Client: My target is a phosphotyrosine protein phosphatase I domain-containing protein from Candidatus Yanofskybacteria: MSKLKLLFVCTANINRSRTAEDLLKGSDRYEVQSAGIKKHDQGKQVVTQELVDWADIIFVMDEDHDRHASILQERFGAGKEKVCILCVPDIYAKGDKVLAELLRSRLTAHGIIFR

My starting minibinder has 71 residues: SSEARRELIKELLEDAPEFKDVYKKVKARGKSIPGLKEEIEKLERAKTAPEMLRASARAVELIEEFVLSNQ

Predicted starting complex, target first:
Amino acid sequence: MSKLKLLFVCTANINRSRTAEDLLKGSDRYEVQSAGIKKHDQGKQVVTQELVDWADIIFVMDEDHDRHASILQERFGAGKEKVCILCVPDIYAKGDKVLAELLRSRLTAHGIIFR
Amino acid sequence: SSEARRELIKELLEDAPEFKDVYKKVKARGKSIPGLKEEIEKLERAKTAPEMLRASARAVELIEEFVLSNQ
Repeated sequence: MSKLKLLFVCTANINRSRTAEDLLKGSDRYEVQSAGIKKHDQGKQVVTQELVDWADIIFVMDEDHDRHASILQERFGAGKEKVCILCVPDIYAKGDKVLAELLRSRLTAHGIIFR
Repeated sequence: SSEARRELIKELLEDAPEFKDVYKKVKARGKSIPGLKEEIEKLERAKTAPEMLRASARAVELIEEFVLSNQ
């Protein structure tokens, strides 16, 4: 069975998107990647058209302050067809327990199955 | 494409291990789970992948509620 392909996007690909990816690594249901809007030495990778096209669904962390969804639309043409906004602020370190719990809650509300 | 995503989400829903046998038993008995048909119809009508996924998640919740109510 093919896996649903999920891309998690935050600004620098250090904390929020990396934590979301870690929560779903090894899933039988989802193939997961993460990326940043900006290049950063500590980030894994930056968003490319190839990653956007690969994804079935893109979860962005924040629109109100970070404008993640707007940037994806403007640079890559990725819109409401596949983009979900999780509303997770940039105030957490990678792997913070509160961050992980918030991500689980928001992803579950958007239809992601963790079991 | 949207059609391909919808079909994959439908497959994931139908193949969910924790509900596979329950779903079959309910269907075979001719019973309906309240609200489930509506969520499947939303999944079929959805125009975006996020909408498809939300309808699928709601369907799973309804199956879970039915199982708990019939223990």

Where does it sit?

Consultant: Its first helix lies along target Met1, Ser2 and Leu4 and reaches Asp56. Its fourth helix and the preceding loop cover target Ile57 and the stretches from Lys80 to Cys84 and His110 to Arg115. All structures and binding outcomes here are computed, with no experiments behind them.

Client: Binder Leu8 contacts target Ser2 and Leu4, Phe19 has no stable partner, and Leu53 nestles among target Ile57, His110, Gly111 and Ile112. Does Leu8Val/Phe19Tyr/Leu53Asp improve binding over the start?

Consultant: No, predicted binding declines sharply, and the candidate has no reliable placement on the target. Burying a carboxylate in a largely nonpolar hollow is a likely cause.

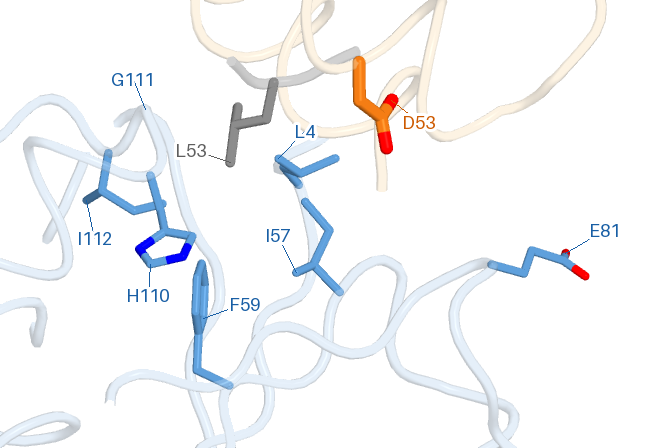
Leu53Asp is overlaid on the earlier pose near target Ile57, His110 and Ile112, with the old side chain gray, the new one orange and target residues blue. Throughout, dashed lines are the polar contacts of just the one model drawn; only those that persist from model to model count as bonds in the text.

Client: Binder Asp15 touches target Met1, and Ala57 faces target Gly111. Is binding lost with Asp15Glu/Ala57Lys?

Consultant: Yes, it is predicted to fall steeply, leaving no trustworthy complex. Alanine lies close against the target there, so lysine may not fit.

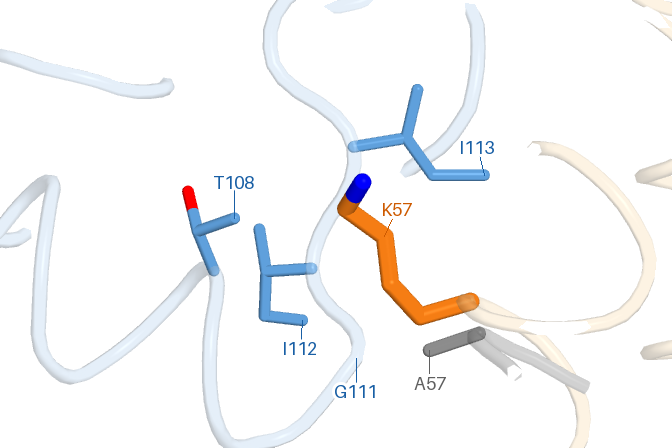
Ala57Lys is shown beside target Thr108, Gly111, Ile112 and Ile113.

Client: Phe19Arg/Ala57Phe changes the noncontacting phenylalanine and that same alanine. Good idea or bad?

Consultant: Bad idea; modelled binding drops a long way, with no dependable docking. A ring could crowd target Gly111, while arginine might disturb the binder's own packing.

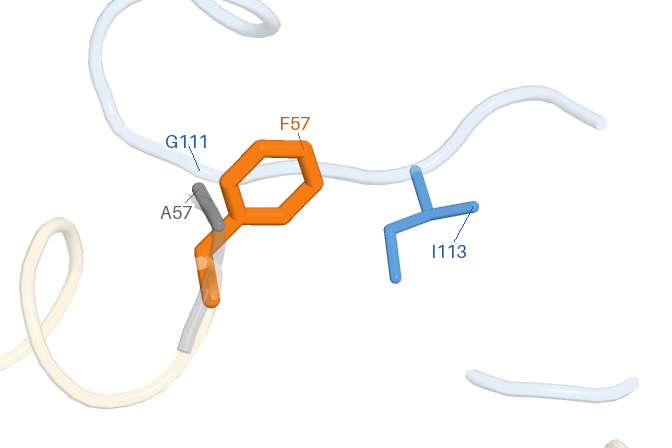
Ala57Phe appears with target Gly111 and Ile113.

Client: Binder Thr48 rests on target Lys80 and Glu81, Leu8 on target Ser2 and Leu4, and Glu11 has no regular contact. Should I worry that Leu8Ile/Glu11Arg/Thr48Met might wreck binding?

Consultant: Yes, binding is predicted to worsen greatly. The placement becomes too uncertain for contacts to explain why.

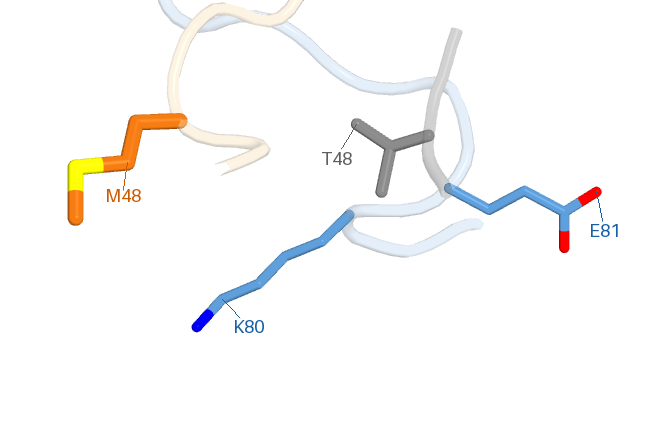
Thr48Met is laid onto the earlier pose by target Lys80 and Glu81.

Client: Any benefit from Thr48Asn/Pro50Glu/Leu53Gln? It replaces that threonine, the proline against target Lys82 and Cys84, and the leucine in the hollow.

Consultant: None. It is a large predicted liability, without a settled binding mode. Polar groups probably make poor substitutes for the nonpolar surfaces of proline and leucine.

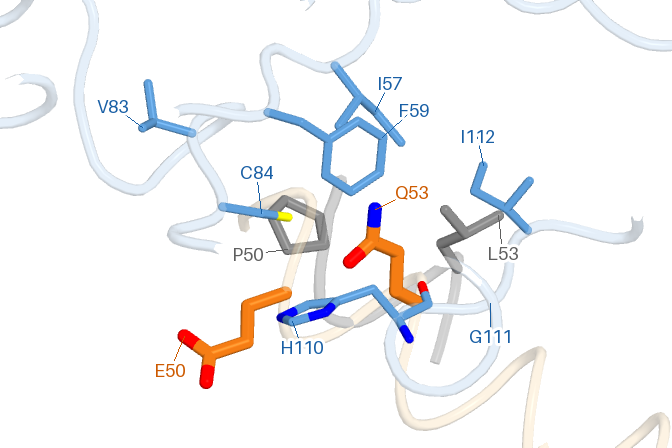
Leu53Gln and Pro50Glu are overlaid on the earlier pose near target Ile57, Cys84 and His110.

Client: Binder Pro17 grazes target Arg29, Val60 meets target Ile113, and Glu64 forms a salt bridge with target Arg115. Does Pro17Leu/Val60Ala/Glu64Leu bind better?

Consultant: No, computed binding is far weaker, and no clear arrangement emerges. Trimming a hydrophobic contact while removing a charge pair may loosen this edge.

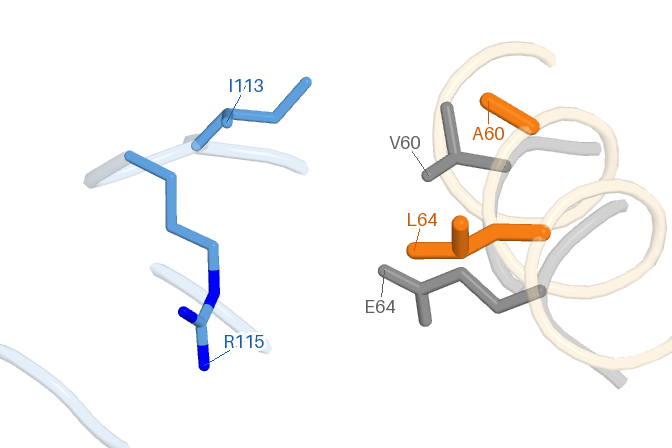
Val60Ala and Glu64Leu are drawn with target Ile113 and Arg115.

Client: Binder Leu12 touches target Leu4. Do we lose binding with Leu12Ile/Leu53Ile/Ala57Ile, which also alters the residues in the hollow and opposite target Gly111?

Consultant: Yes, the expected loss is large, and the contacts become unreliable. Isoleucine is hydrophobic but branches next to the backbone, so shape or bulk may be the trouble. No single edit can be blamed.

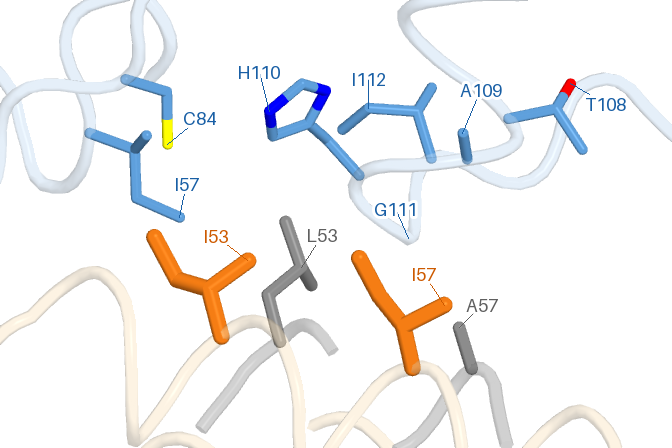
Leu53Ile and Ala57Ile are set on the earlier pose near target Ile57, His110 and Gly111.

Client: Binder Glu3 has no lasting target contact, and Ala57 lies on target Gly111. Is Glu3Gly/Ala57Gly a good idea or a bad one?

Consultant: Good idea; predicted affinity rises greatly. This becomes the best design so far, and both edits carry forward. Binder Gly3 still has no partner, and Gly57 only brushes target Gly111. Glycine usually costs helix stability, but removing the methyl may let this helix seat more comfortably. That fits the losses with larger residues there, although neither edit is tested alone.

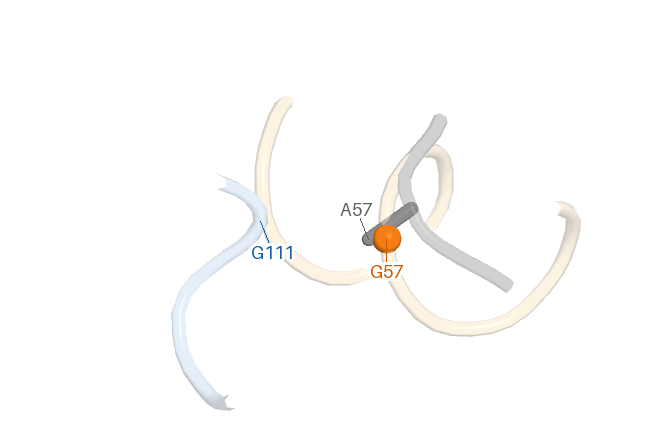
Ala57Gly is shown opposite target Gly111.

Client: In this design, binder Glu18 pairs with target Arg115, Pro50 meets target Glu81, Lys82 and Cys84, and Leu53 fills the hollow. Should Glu18Gln/Pro50Met/Leu53Thr worry me?

Consultant: Yes, predicted binding is much worse, with no convincing placement. Glutamine lacks the charge for a salt bridge, and threonine probably underfills the hollow.

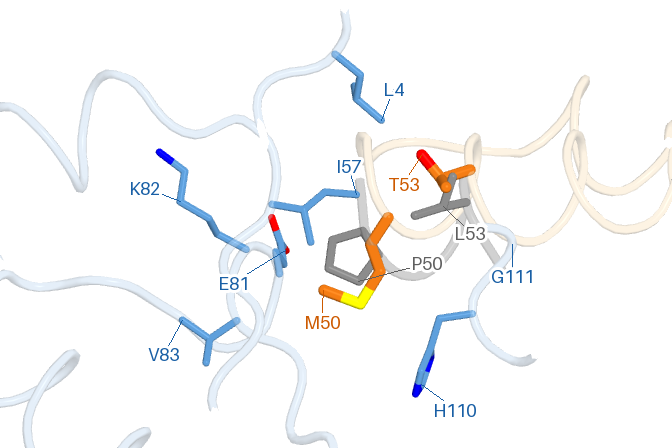
Leu53Thr and Pro50Met appear among target Ile57, Glu81, Lys82 and His110.

Client: Is anything gained from Thr48Asn/Pro50Ala/Glu64Phe? The threonine and proline line the target's Lys80 to Cys84 stretch, and binder Glu64 now only skims target Arg115.

Consultant: No, it is a serious liability in the model. Binder Phe64 lies against target Arg115 and Val60 gains target Ile113. However, Asn48 keeps only target Lys80, and Ala50 hardly reaches target Cys84. Binder Leu53 also loses target Ile112, and Arg5 its salt bridge to target Asp56. The start of the fourth helix may be less well seated.

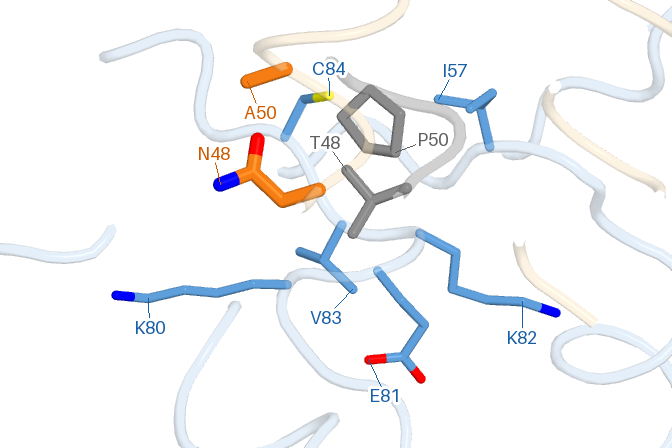
Pro50Ala and Thr48Asn are drawn beside target Lys80, Glu81, Lys82 and Cys84.

Client: Neither binder Leu13 nor Ile40 consistently touches the target. Does Leu13His/Ile40Leu improve on the best design so far?

Consultant: No, predicted binding declines. Binder His13 hydrogen-bonds to target Tyr30 and joins Val60 against target Ile113, while Leu40 stays uninvolved. But Arg5 loses its packing with target Asp56, and Asp15 with target Met1. The new contacts may come at the price of shifting the first helix.

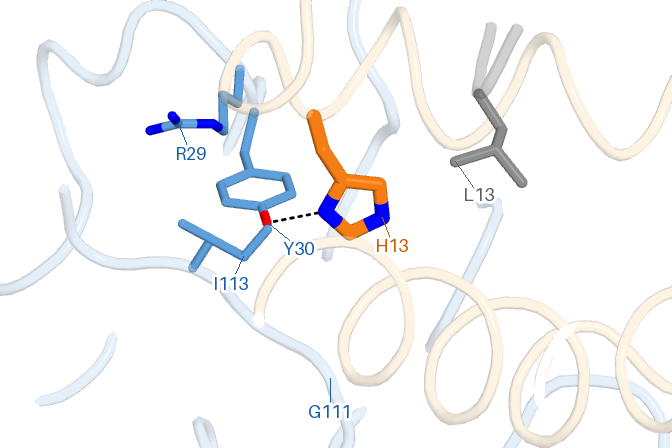
Leu13His is shown near target Arg29, Tyr30 and Ile113, with the old binder laid onto the new pose.

Client: Binder Arg5 pairs with target Asp56, close to the like-charged target Lys82. Asp15 touches target Met1, and Ala49 target Ile57. Is binding lost with Arg5Ala/Asp15Glu/Ala49Trp?

Consultant: Yes, heavily, according to the prediction, and no credible complex forms. Tryptophan is plausibly too big for the space alanine occupies.

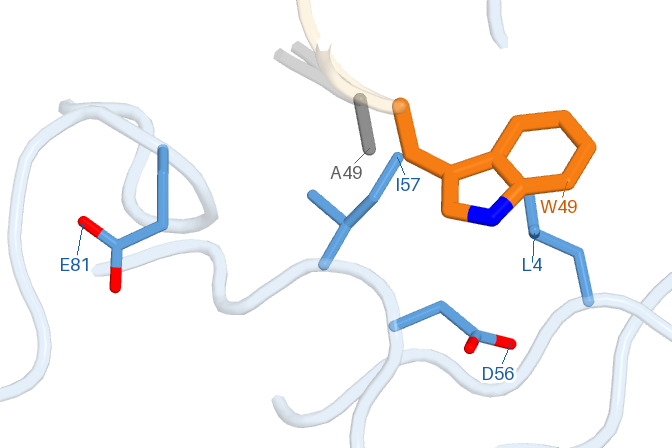
Ala49Trp appears with target Leu4, Asp56, Ile57 and Glu81.

Client: Arg5Phe/Leu53Trp/Arg54Met replaces that arginine, the leucine in the hollow, and binder Arg54, which lightly touches target Ala109 and His110. Good move or bad?

Consultant: Bad move; expected binding plunges, and the binder finds no definite position. The hollow probably cannot accommodate tryptophan, however hydrophobic it is.

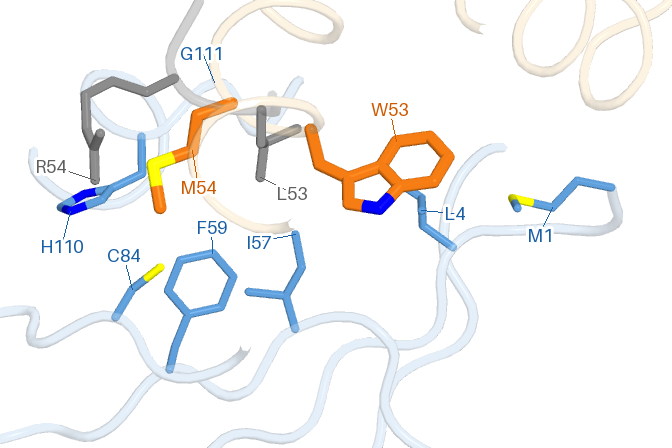
Leu53Trp and Arg54Met are shown near target Ile57, Phe59, His110 and Gly111.

Client: Binder Leu8 sits against target Ser2 and Leu4, Ala16 grazes target Arg29 and Ile113, and Glu18 bridges to target Arg115. Could Leu8Met/Ala16Tyr/Glu18Asn wreck binding?

Consultant: Yes, it is predicted to worsen severely. Binder Met8 and Asn18 hold no stable contacts, Tyr16 merely brushes target Arg29, and Asp15 leaves target Met1. Those losses likely outweigh binder Val60 reaching target Ile113.

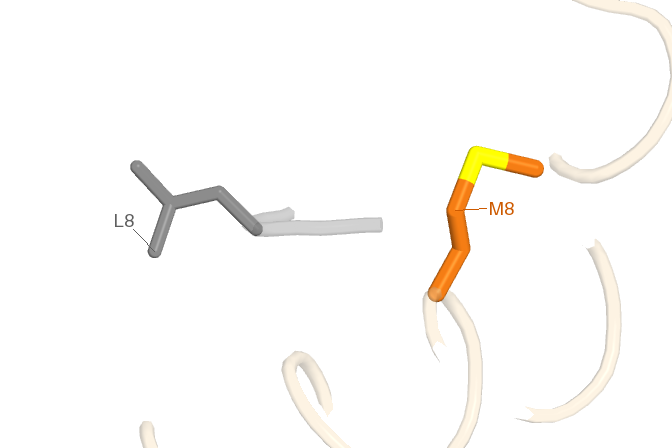
Leu8Met is shown with the old binder laid onto the new pose and no target residue close enough to draw.

Client: Any benefit from Leu8Tyr/Ala49Val/Leu53Lys, at that same leucine, the alanine on target Ile57 and the leucine in the hollow?

Consultant: None; the computed penalty is large, and the binder docks differently. Its Val49 keeps target Ile57, but Tyr8 has no firm partner and Lys53 only skims target Ile57, Glu81 and Cys84. The shift may spare lysine from burying its charge.

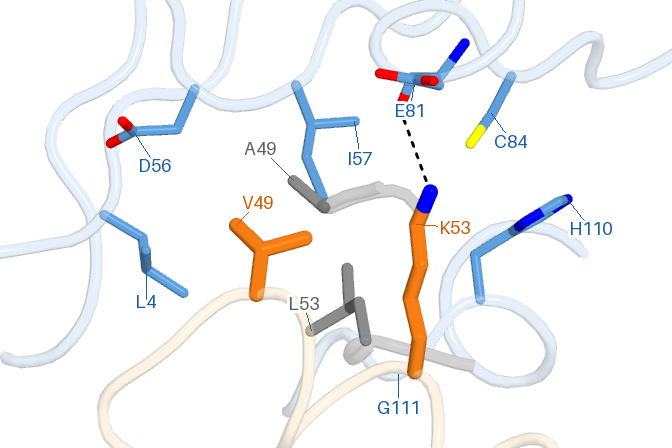
Leu53Lys and Ala49Val are drawn with target Ile57, Glu81, Cys84 and His110.

Client: Arg5Tyr/Glu18Pro replaces the salt-bridge partners of target Asp56 and Arg115. Does binding improve?

Consultant: No, modelled binding falls a long way. Binder Tyr5 moves to target Leu4 and Pro18 has no regular contact, although Pro50 gains target Ile57 and Val60 gains target Ile113. Proline at 18 removes a charge pair and may also distort the second helix.

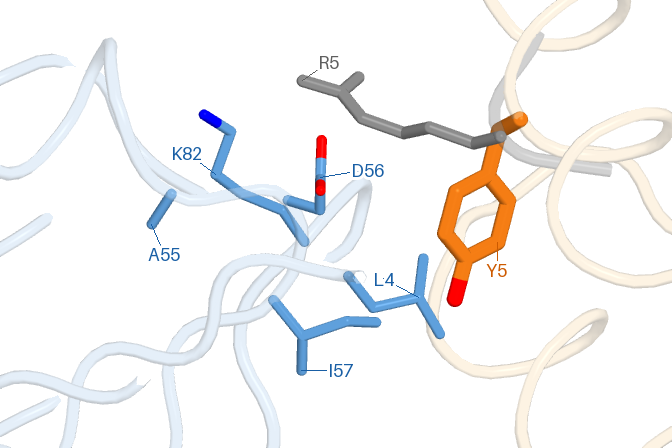
Arg5Tyr appears beside target Leu4, Asp56 and Lys82.

Client: Binder Leu8 spans target Ser2 and Leu4, while Arg54 just reaches target Ala109 and His110. Does Leu8Ile/Arg54Lys cost binding?

Consultant: Yes, a great deal is predicted to go. Binder Lys54 rests on target His110, but Ile8 retains only target Leu4. Leucine's shape may matter, since every candidate replacing Leu8 fares badly, though always alongside other edits.

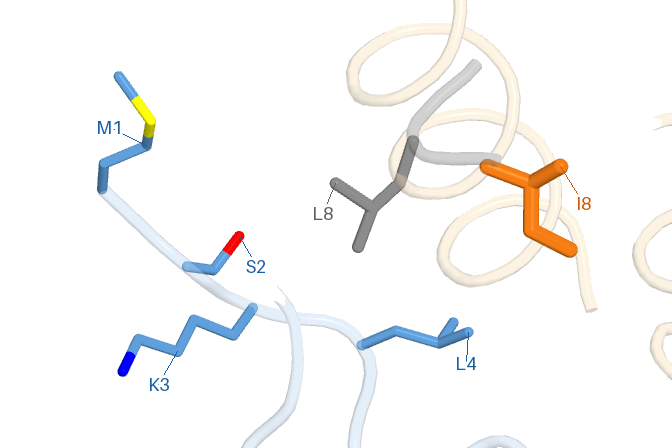
Leu8Ile is shown with target Met1, Ser2, Lys3 and Leu4.

Client: Binder Arg5 pairs with target Asp56 near target Lys82, Leu12 contacts target Met1, Leu4 and Arg29, and Val60 grazes target Arg115. Arg5Thr/Leu12Ile/Val60Ile: good idea or bad?

Consultant: Good idea; predicted affinity rises, and all three edits are kept. Binder Ile60 lies against target Ile113, Ile12 keeps target Leu4 and Arg29, and Thr5 lightly touches target Leu4 and Asp56. Leu8 adds target Lys3, while Asp15 leaves target Met1. Extra hydrophobic contact and less repulsion from target Lys82 may outweigh the lost salt bridge, but the credit cannot be divided.

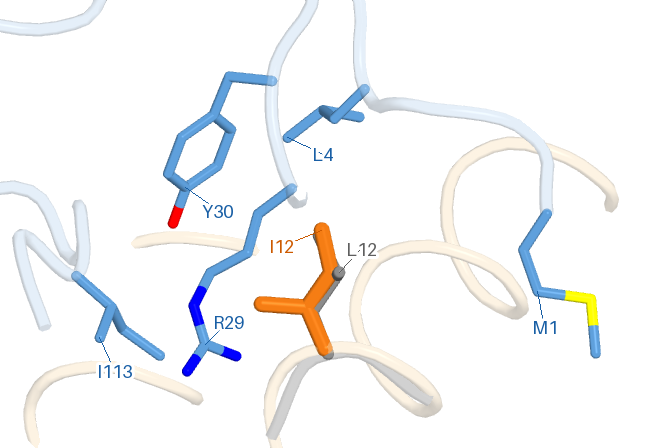
Leu12Ile is drawn near target Met1, Leu4, Arg29 and Tyr30.

Client: Which design is best overall?

Consultant: That one, which is predicted to bind far better than the start, with a confidently modelled interface. It carries Glu3Gly/Arg5Thr/Leu12Ile/Ala57Gly/Val60Ile: SSGATRELIKEILEDAPEFKDVYKKVKARGKSIPGLKEEIEKLERAKTAPEMLRASGRAIELIEEFVLSNQ

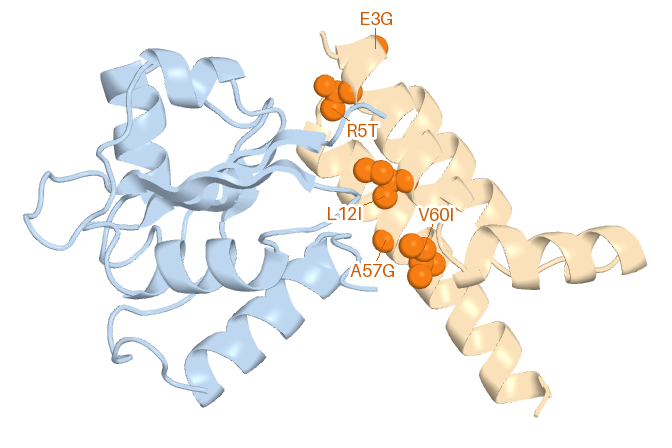
The whole final complex shows the target in pale blue, the binder in pale orange and side chains that differ from the start as orange spheres.

Client: So what does this target want from a binder?

Consultant: The predictions favor closely fitted aliphatic side chains, though the grouped edits make each preference an inference. Binder Leu53 fills the hollow formed by target Ile57, His110, Gly111 and Ile112. Binder Leu8, Ile9 and Ile12 gather around target Leu4, and Ile60 covers target Ile113.

Where the chains come close, they favor compact binder residues: Gly57 opposite target Gly111, Thr48 and Pro50 along target Lys80 to Cys84, and Ala49 on target Ile57, its backbone hydrogen-bonded to that of target Glu81. Acidic residues suit the rim, where binder Asp15 pairs with target Arg29, and binder Glu18 and Glu64 with target Arg115.

On the binder, the predictions argue against bulk at 49 or 57, polar, charged or reshaped side chains at 53, and replacing Leu8, Glu18 or Pro50. They also discourage adding new contacts at the expense of the existing fit.